# Fitting a minibinder to a cork oak Bet v I domain

A tryptophan projects from a strand of the Bet v I/Major latex protein domain-containing protein of cork oak, Quercus suber. It belongs to a site rich in aromatic and aliphatic side chains, and our binder is a 74-residue miniprotein whose second helix lies against it.

Target sequence: MRSMKGEVVLNILAEKAWEMYRDNEVISKINPEMLAQAEYIQGDGNPGSLRVFKLGPVVDAAISNYVKESTEKIEKVEMGQSVTYRVIGGDLRRMYDPYRVTFTFIPVEGKENEMCLAEWKAEFEPLTPENASTIEGKRCCSRIPQVV

Starting binder: MSVADVIRRLIRRVAEKRGIDPDDIVIRIRDLDTGKEYTSLPKPRPGKPSFSDEDLEVLLSLIDIVKVLSLLLL

All structures here are predicted, and every binding outcome is computed from them rather than measured. Each variant adds one mutation to the best design so far and is compared with it.

## Arg13 to Ile

Arg13, on the binder's first helix, forms a salt bridge with target Glu33 and rests against Val58. What would you expect isoleucine here to do to binding?

Probably weaken it, according to the prediction. Ile13 touches target Met34 and Val58 but cannot pair with Glu33. The lost bridge need not be the cause, since binder Val3 and Leu60 also lose contacts. Arginine stays.

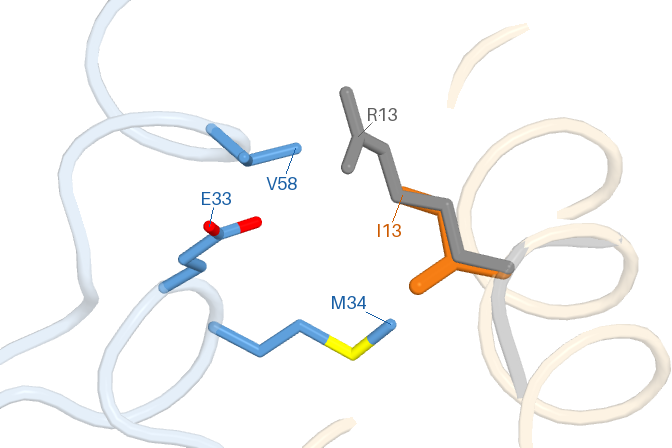
Arg13 to Ile, with the old side chain in gray, the new one in orange, and target Glu33, Met34 and Val58 in blue. Dashes in these pictures mark polar contacts in a single prediction; only those that persist from model to model count as bonds in the text.

## Leu69 to Phe

Leu69, on the binder's second helix, has no steady partner on the target. Is phenylalanine an upgrade or a downgrade?

A large predicted downgrade. The ring reaches target Met34, while the first helix changes partners and loses the bridge from Arg13 to target Glu33. Several binder residues already meet Met34, so the ring may crowd them.

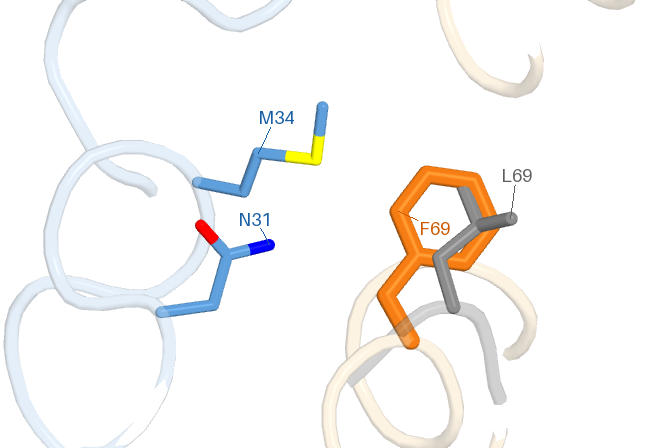
Leu69 to Phe, with target Asn31 and Met34.

## Leu71 to Tyr

Further along that helix, binder Leu71 nestles among target Leu10, Met20, Tyr21 and Phe105. With tyrosine, does binding go up, go down or stay flat?

Down, in the model. Tyr71 keeps target Met20 and Tyr21 and hydrogen-bonds to the latter's backbone, but leaves Leu10 and Phe105. The new bond apparently cannot repay the lost nonpolar packing.

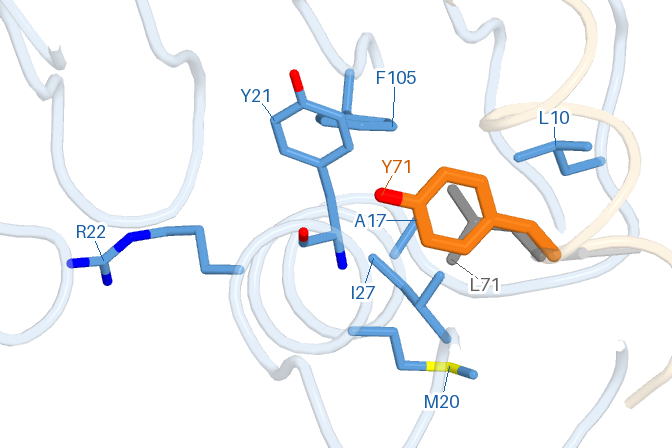
Leu71 to Tyr, with target Leu10, Met20, Tyr21 and Phe105.

## Asp64 to Glu

Binder Asp64, midway along the second helix, hydrogen-bonds to target Tyr85, touches Phe103 and Trp120, and lies near Glu72. Does glutamate compromise binding?

It doesn't; predicted binding strengthens. Glu64 keeps the hydrogen bond and both aromatic contacts, adds target Val101, and is no longer close to Glu72. One extra methylene probably separates the two negative charges while improving the fit. This mutation is carried forward.

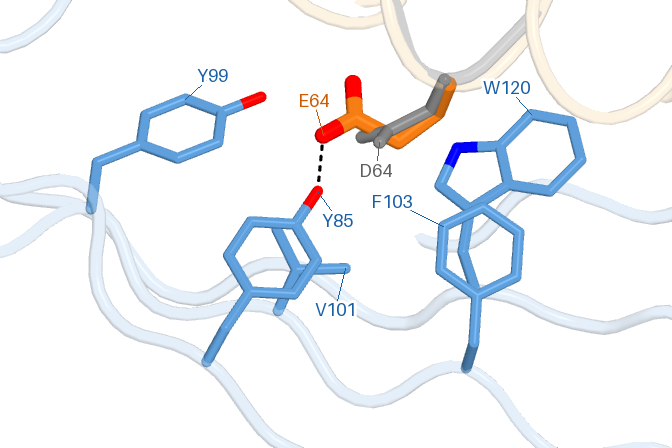
Asp64 to Glu, with target Tyr85, Val101, Phe103 and Trp120.

## Ile63 to Leu

Next door, binder Ile63 lies against target Leu55, Val67 and Ser70. What, if anything, should its isomer leucine do to binding?

It is predicted to weaken it greatly. Of those partners, Leu63 retains only Leu55. Leucine branches one carbon further from the backbone, so the likely problem is shape, as size and hydrophobicity hardly change.

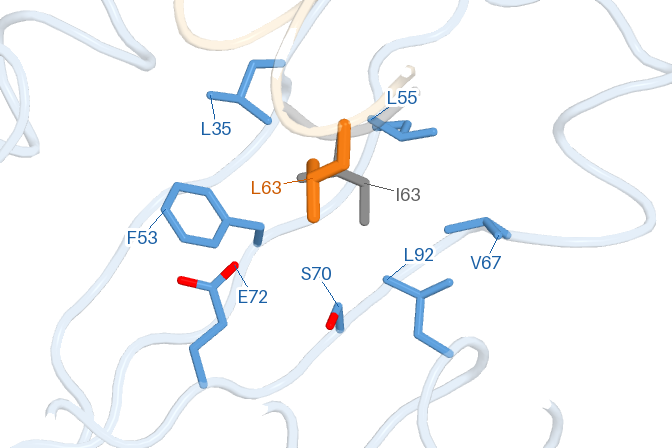
Ile63 to Leu, with target Leu55, Val67 and Ser70.

## Leu73 to Phe

At the end of the second helix, binder Leu73 meets target Ile30 and Asn31. Would phenylalanine be a step up or a step down?

A long step down in computed binding. Phe73 finds no steady target contact, which suggests that the rigid ring cannot settle where leucine does.

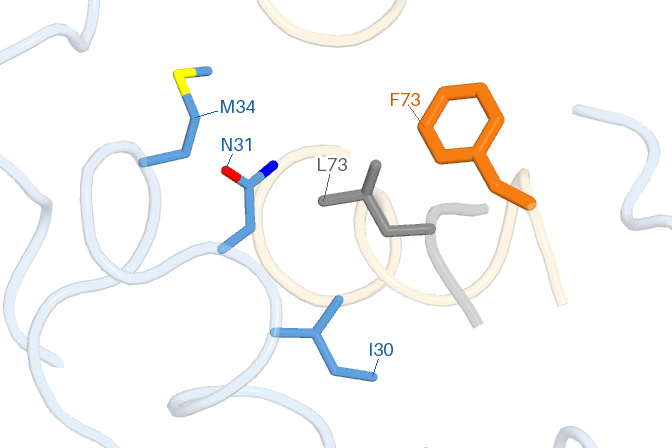
Leu73 to Phe, with target Ile30, Asn31 and Met34.

## Val66 to Trp

Val66, on the binder's second helix, sits against target Met34, Leu35 and Leu55. Up, down or flat: where does tryptophan send binding?

Sharply down, by prediction. Trp66 hydrogen-bonds to the backbone of target Met34 and reaches Val59 and Ile63, but loses Leu35. Meanwhile binder Leu10 and Val3 lose their hold on target Val59 and Ile63, respectively. The bulky ring seems to take space that the first helix uses.

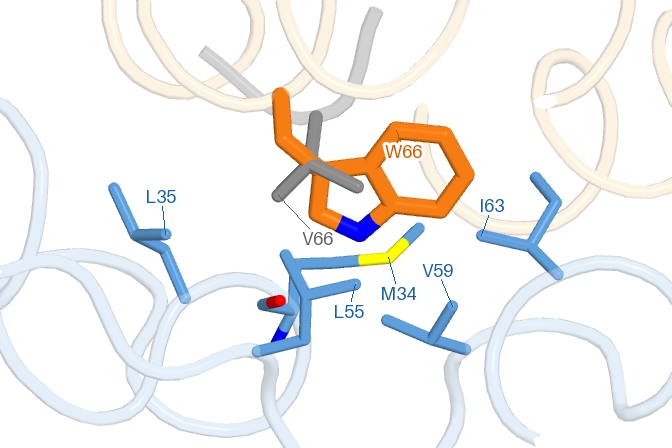
Val66 to Trp, with target Met34, Leu35, Leu55, Val59 and Ile63.

## Leu56 to Glu

Early in the second helix, binder Leu56 only grazes target Arg2 and Tyr96. Does glutamate here harm binding?

No, modelled binding improves. Glu56 forms a salt bridge with target Arg2 and both touches and hydrogen-bonds to Tyr96, although binder Asp33 gives up its own bridge to Arg2. A carboxylate plausibly suits these polar groups better than leucine does. The best design so far now carries Glu56 and Glu64.

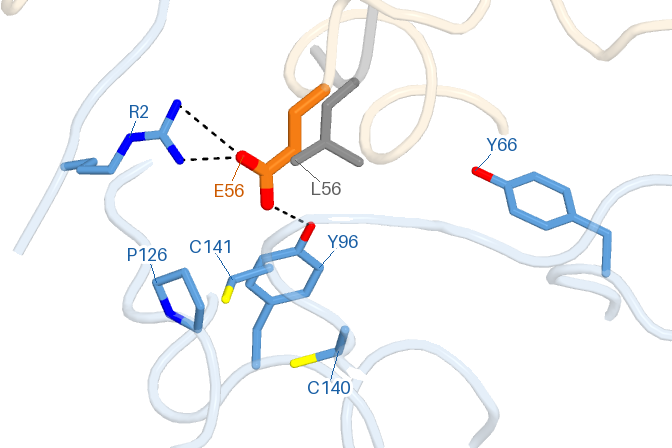
Leu56 to Glu, with target Arg2, Tyr66 and Tyr96.

## Ile27 to Lys

Binder Ile27, in the loop just before the first strand, touches target Val8. What effect on binding would you expect from lysine?

A severe weakening is predicted. Lys27 has no steady partner, the binder shifts, and its Glu56 loses the bonds to target Arg2 and Tyr96. The small hydrophobic contact may help hold the binder in register.

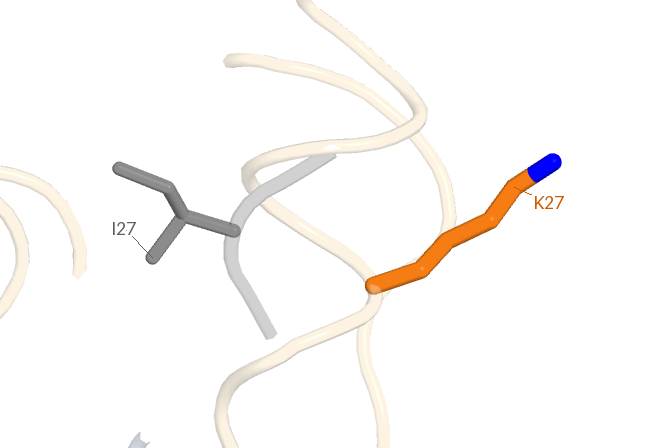
Ile27 to Lys, with the old binder laid onto the new pose and no target residue near enough to draw.

## Ser61 to Glu

Ser61, on the binder's second helix, both touches and hydrogen-bonds to target Trp120. Is the glutamate variant an upgrade or a downgrade?

A downgrade, as computed. Glu61 keeps the hydrogen bond but not the packing, and binder Glu56 again loses its bonds to target Arg2 and Tyr96. A small, neutral side chain probably fits better beside the tryptophan.

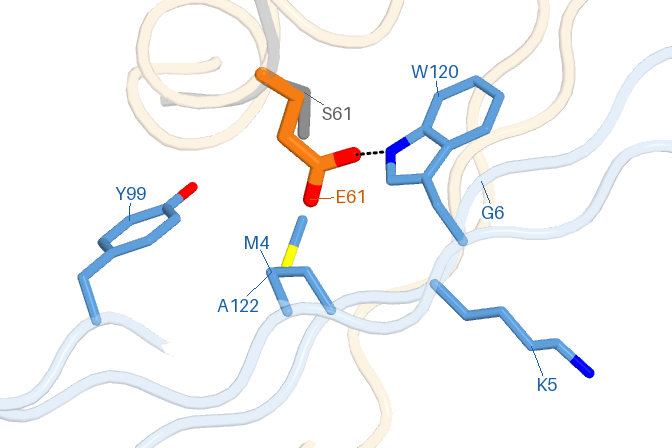
Ser61 to Glu, with target Met4, Tyr99 and Trp120.

## Glu64 to Tyr

Binder Glu64 now hydrogen-bonds to target Tyr85 and Tyr99 and lies against Val101, Phe103 and Trp120. Does binding rise, fall or hold with tyrosine?

It falls steeply in the prediction. The binder adopts a different pose, with Tyr64 against target Ile27, Asn31, Met34 and Leu35. The original pocket accepts aspartate and glutamate but may lack room for a ring.

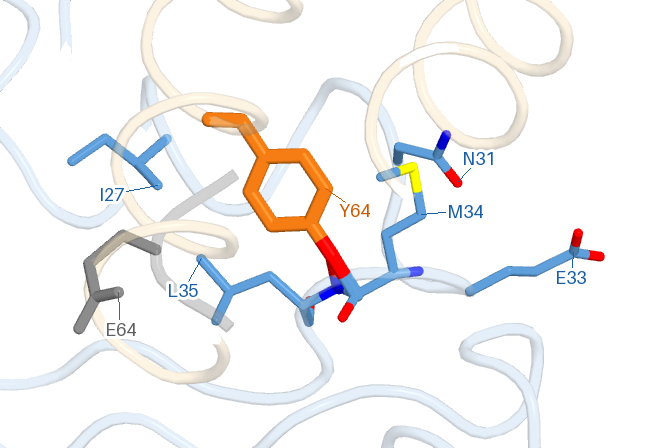
Glu64 to Tyr, with the old binder laid onto the new pose, near target Ile27, Asn31, Met34 and Leu35.

## Val66 to Asp

Binder Val66 still rests on target Met34, Leu35 and Leu55. Does aspartate compromise binding?

Yes, predicted binding suffers badly. The binder shifts, placing Asp66 by target Tyr85, Phe103 and Trp120, where binder Glu64 otherwise sits, and near the like charge of target Glu72. Valine's nonpolar patch presumably offers a carboxylate nothing to replace the water it would shed.

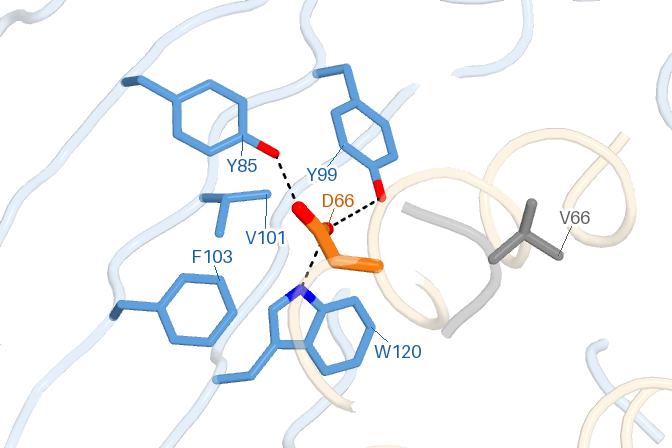
Val66 to Asp, with the old binder laid onto the new pose, near target Tyr85, Phe103 and Trp120.

## Arg13 to Met

In the best design so far, Arg13 pairs with target Glu33 and touches Met34 and Val58. What should methionine do to binding, if anything?

Probably nothing: the prediction is about the same, and arginine stays. Met13 merely brushes target Met34, so the salt bridge looks dispensable. Isoleucine's earlier setback may instead reflect its branching next to the helix backbone, though that variant also lacks Glu56 and Glu64.

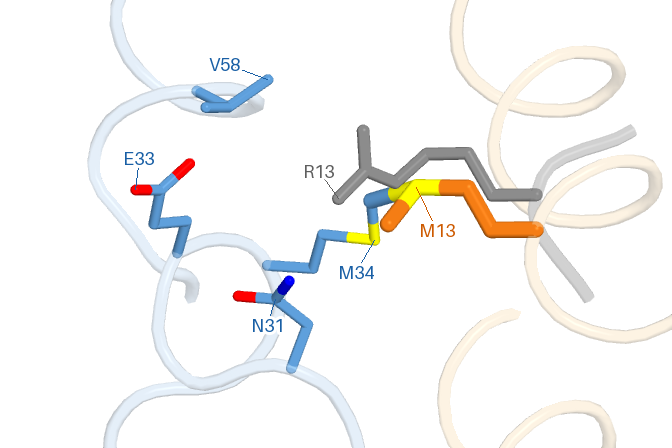
Arg13 to Met, with target Glu33, Met34 and Val58.

## Lys67 to Phe

Lys67, on the binder's second helix, runs past target Ile27, Phe53 and Phe103, hydrogen-bonds to Tyr21 and Tyr85, and pairs with Glu72. Is phenylalanine a better or worse choice?

Worse, by the model's estimate. Phe67 contacts target Tyr21, Ile27, Leu35 and Phe53 but makes none of those polar bonds. Lysine likely suits this mixed pocket by combining a nonpolar stem with a charged tip.

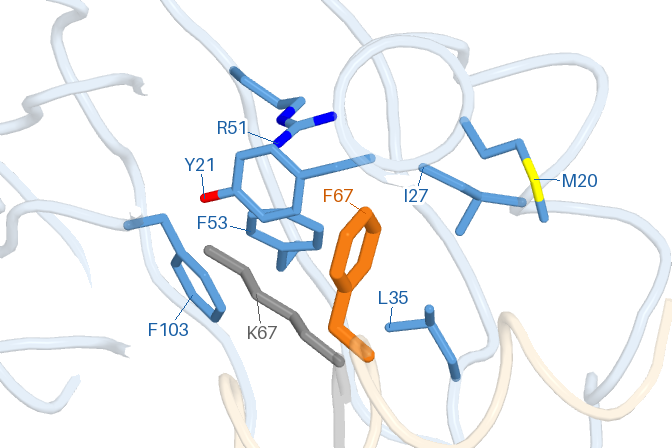
Lys67 to Phe, with target Tyr21, Ile27, Leu35, Phe53 and Phe103.

## Glu57 to Met

Binder Glu57, early in the second helix, forms a salt bridge with target Arg2 and touches Met4. Is binding up, down or flat with methionine?

Far down, as modelled. The binder takes a different pose, with Met57 against target Met20, Val26 and Ile30. The charge pair may help orient the helix, though such a rearrangement obscures the cause.

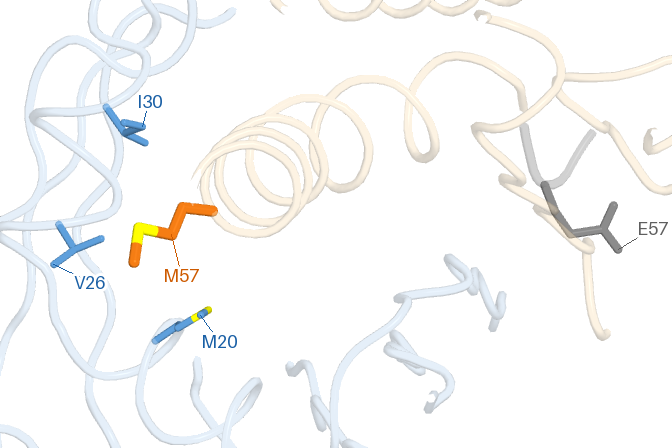
Glu57 to Met, with the old binder laid onto the new pose, near target Met20, Val26 and Ile30.

## Leu10 to Met

Leu10, on the binder's first helix, leans on target Met34 and Val59. Does methionine impair binding?

No, binding is expected to stay about the same. Met10 keeps target Met34 and lets go of Val59, suggesting some tolerance for another nonpolar side chain. With no clear gain, leucine stays.

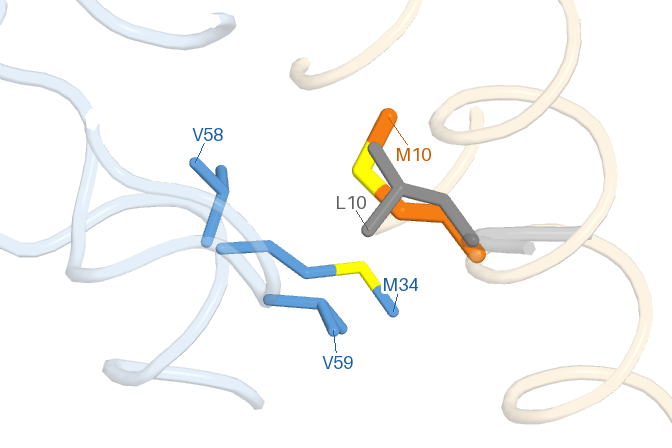
Leu10 to Met, with target Met34, Val58 and Val59.

## The resulting design

The best design overall carries Asp64 to Glu and Leu56 to Glu. It is predicted to bind better than the starting binder, and its interface is modelled with confidence.

Final binder: MSVADVIRRLIRRVAEKRGIDPDDIVIRIRDLDTGKEYTSLPKPRPGKPSFSDEDEEVLLSLIEIVKVLSLLLL

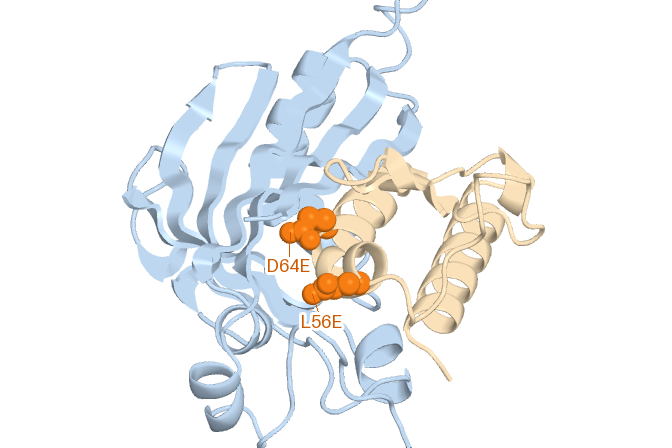
The final complex, with the target in pale blue, the binder in pale orange, and binder Glu56 and Glu64 as orange spheres.

## What this target wants from a binder

The predictions favor an interface carried by the binder's second helix, with a short strand pairing along the target's backbone from Ser3 to Glu7. Charges do best where they have partners: Glu64 with target Tyr85 and Tyr99, Lys67 with target Glu72, and Glu56 and Glu57 with target Arg2. Beside target Trp120, a small serine is preferred to glutamate at binder position 61.

Elsewhere they favor closely fitting aliphatic side chains, namely binder Ile27, Ile63, Val66, Leu71 and Leu73. The first helix is more forgiving, accepting methionine at 10 or 13, though isoleucine at 13 fares worse.

They disfavor aromatic replacements at binder positions 64, 66, 67, 69, 71 and 73, charges at the nonpolar positions 27 and 66, methionine in place of the acid at 57, and even the small change of shape from isoleucine to leucine at 63.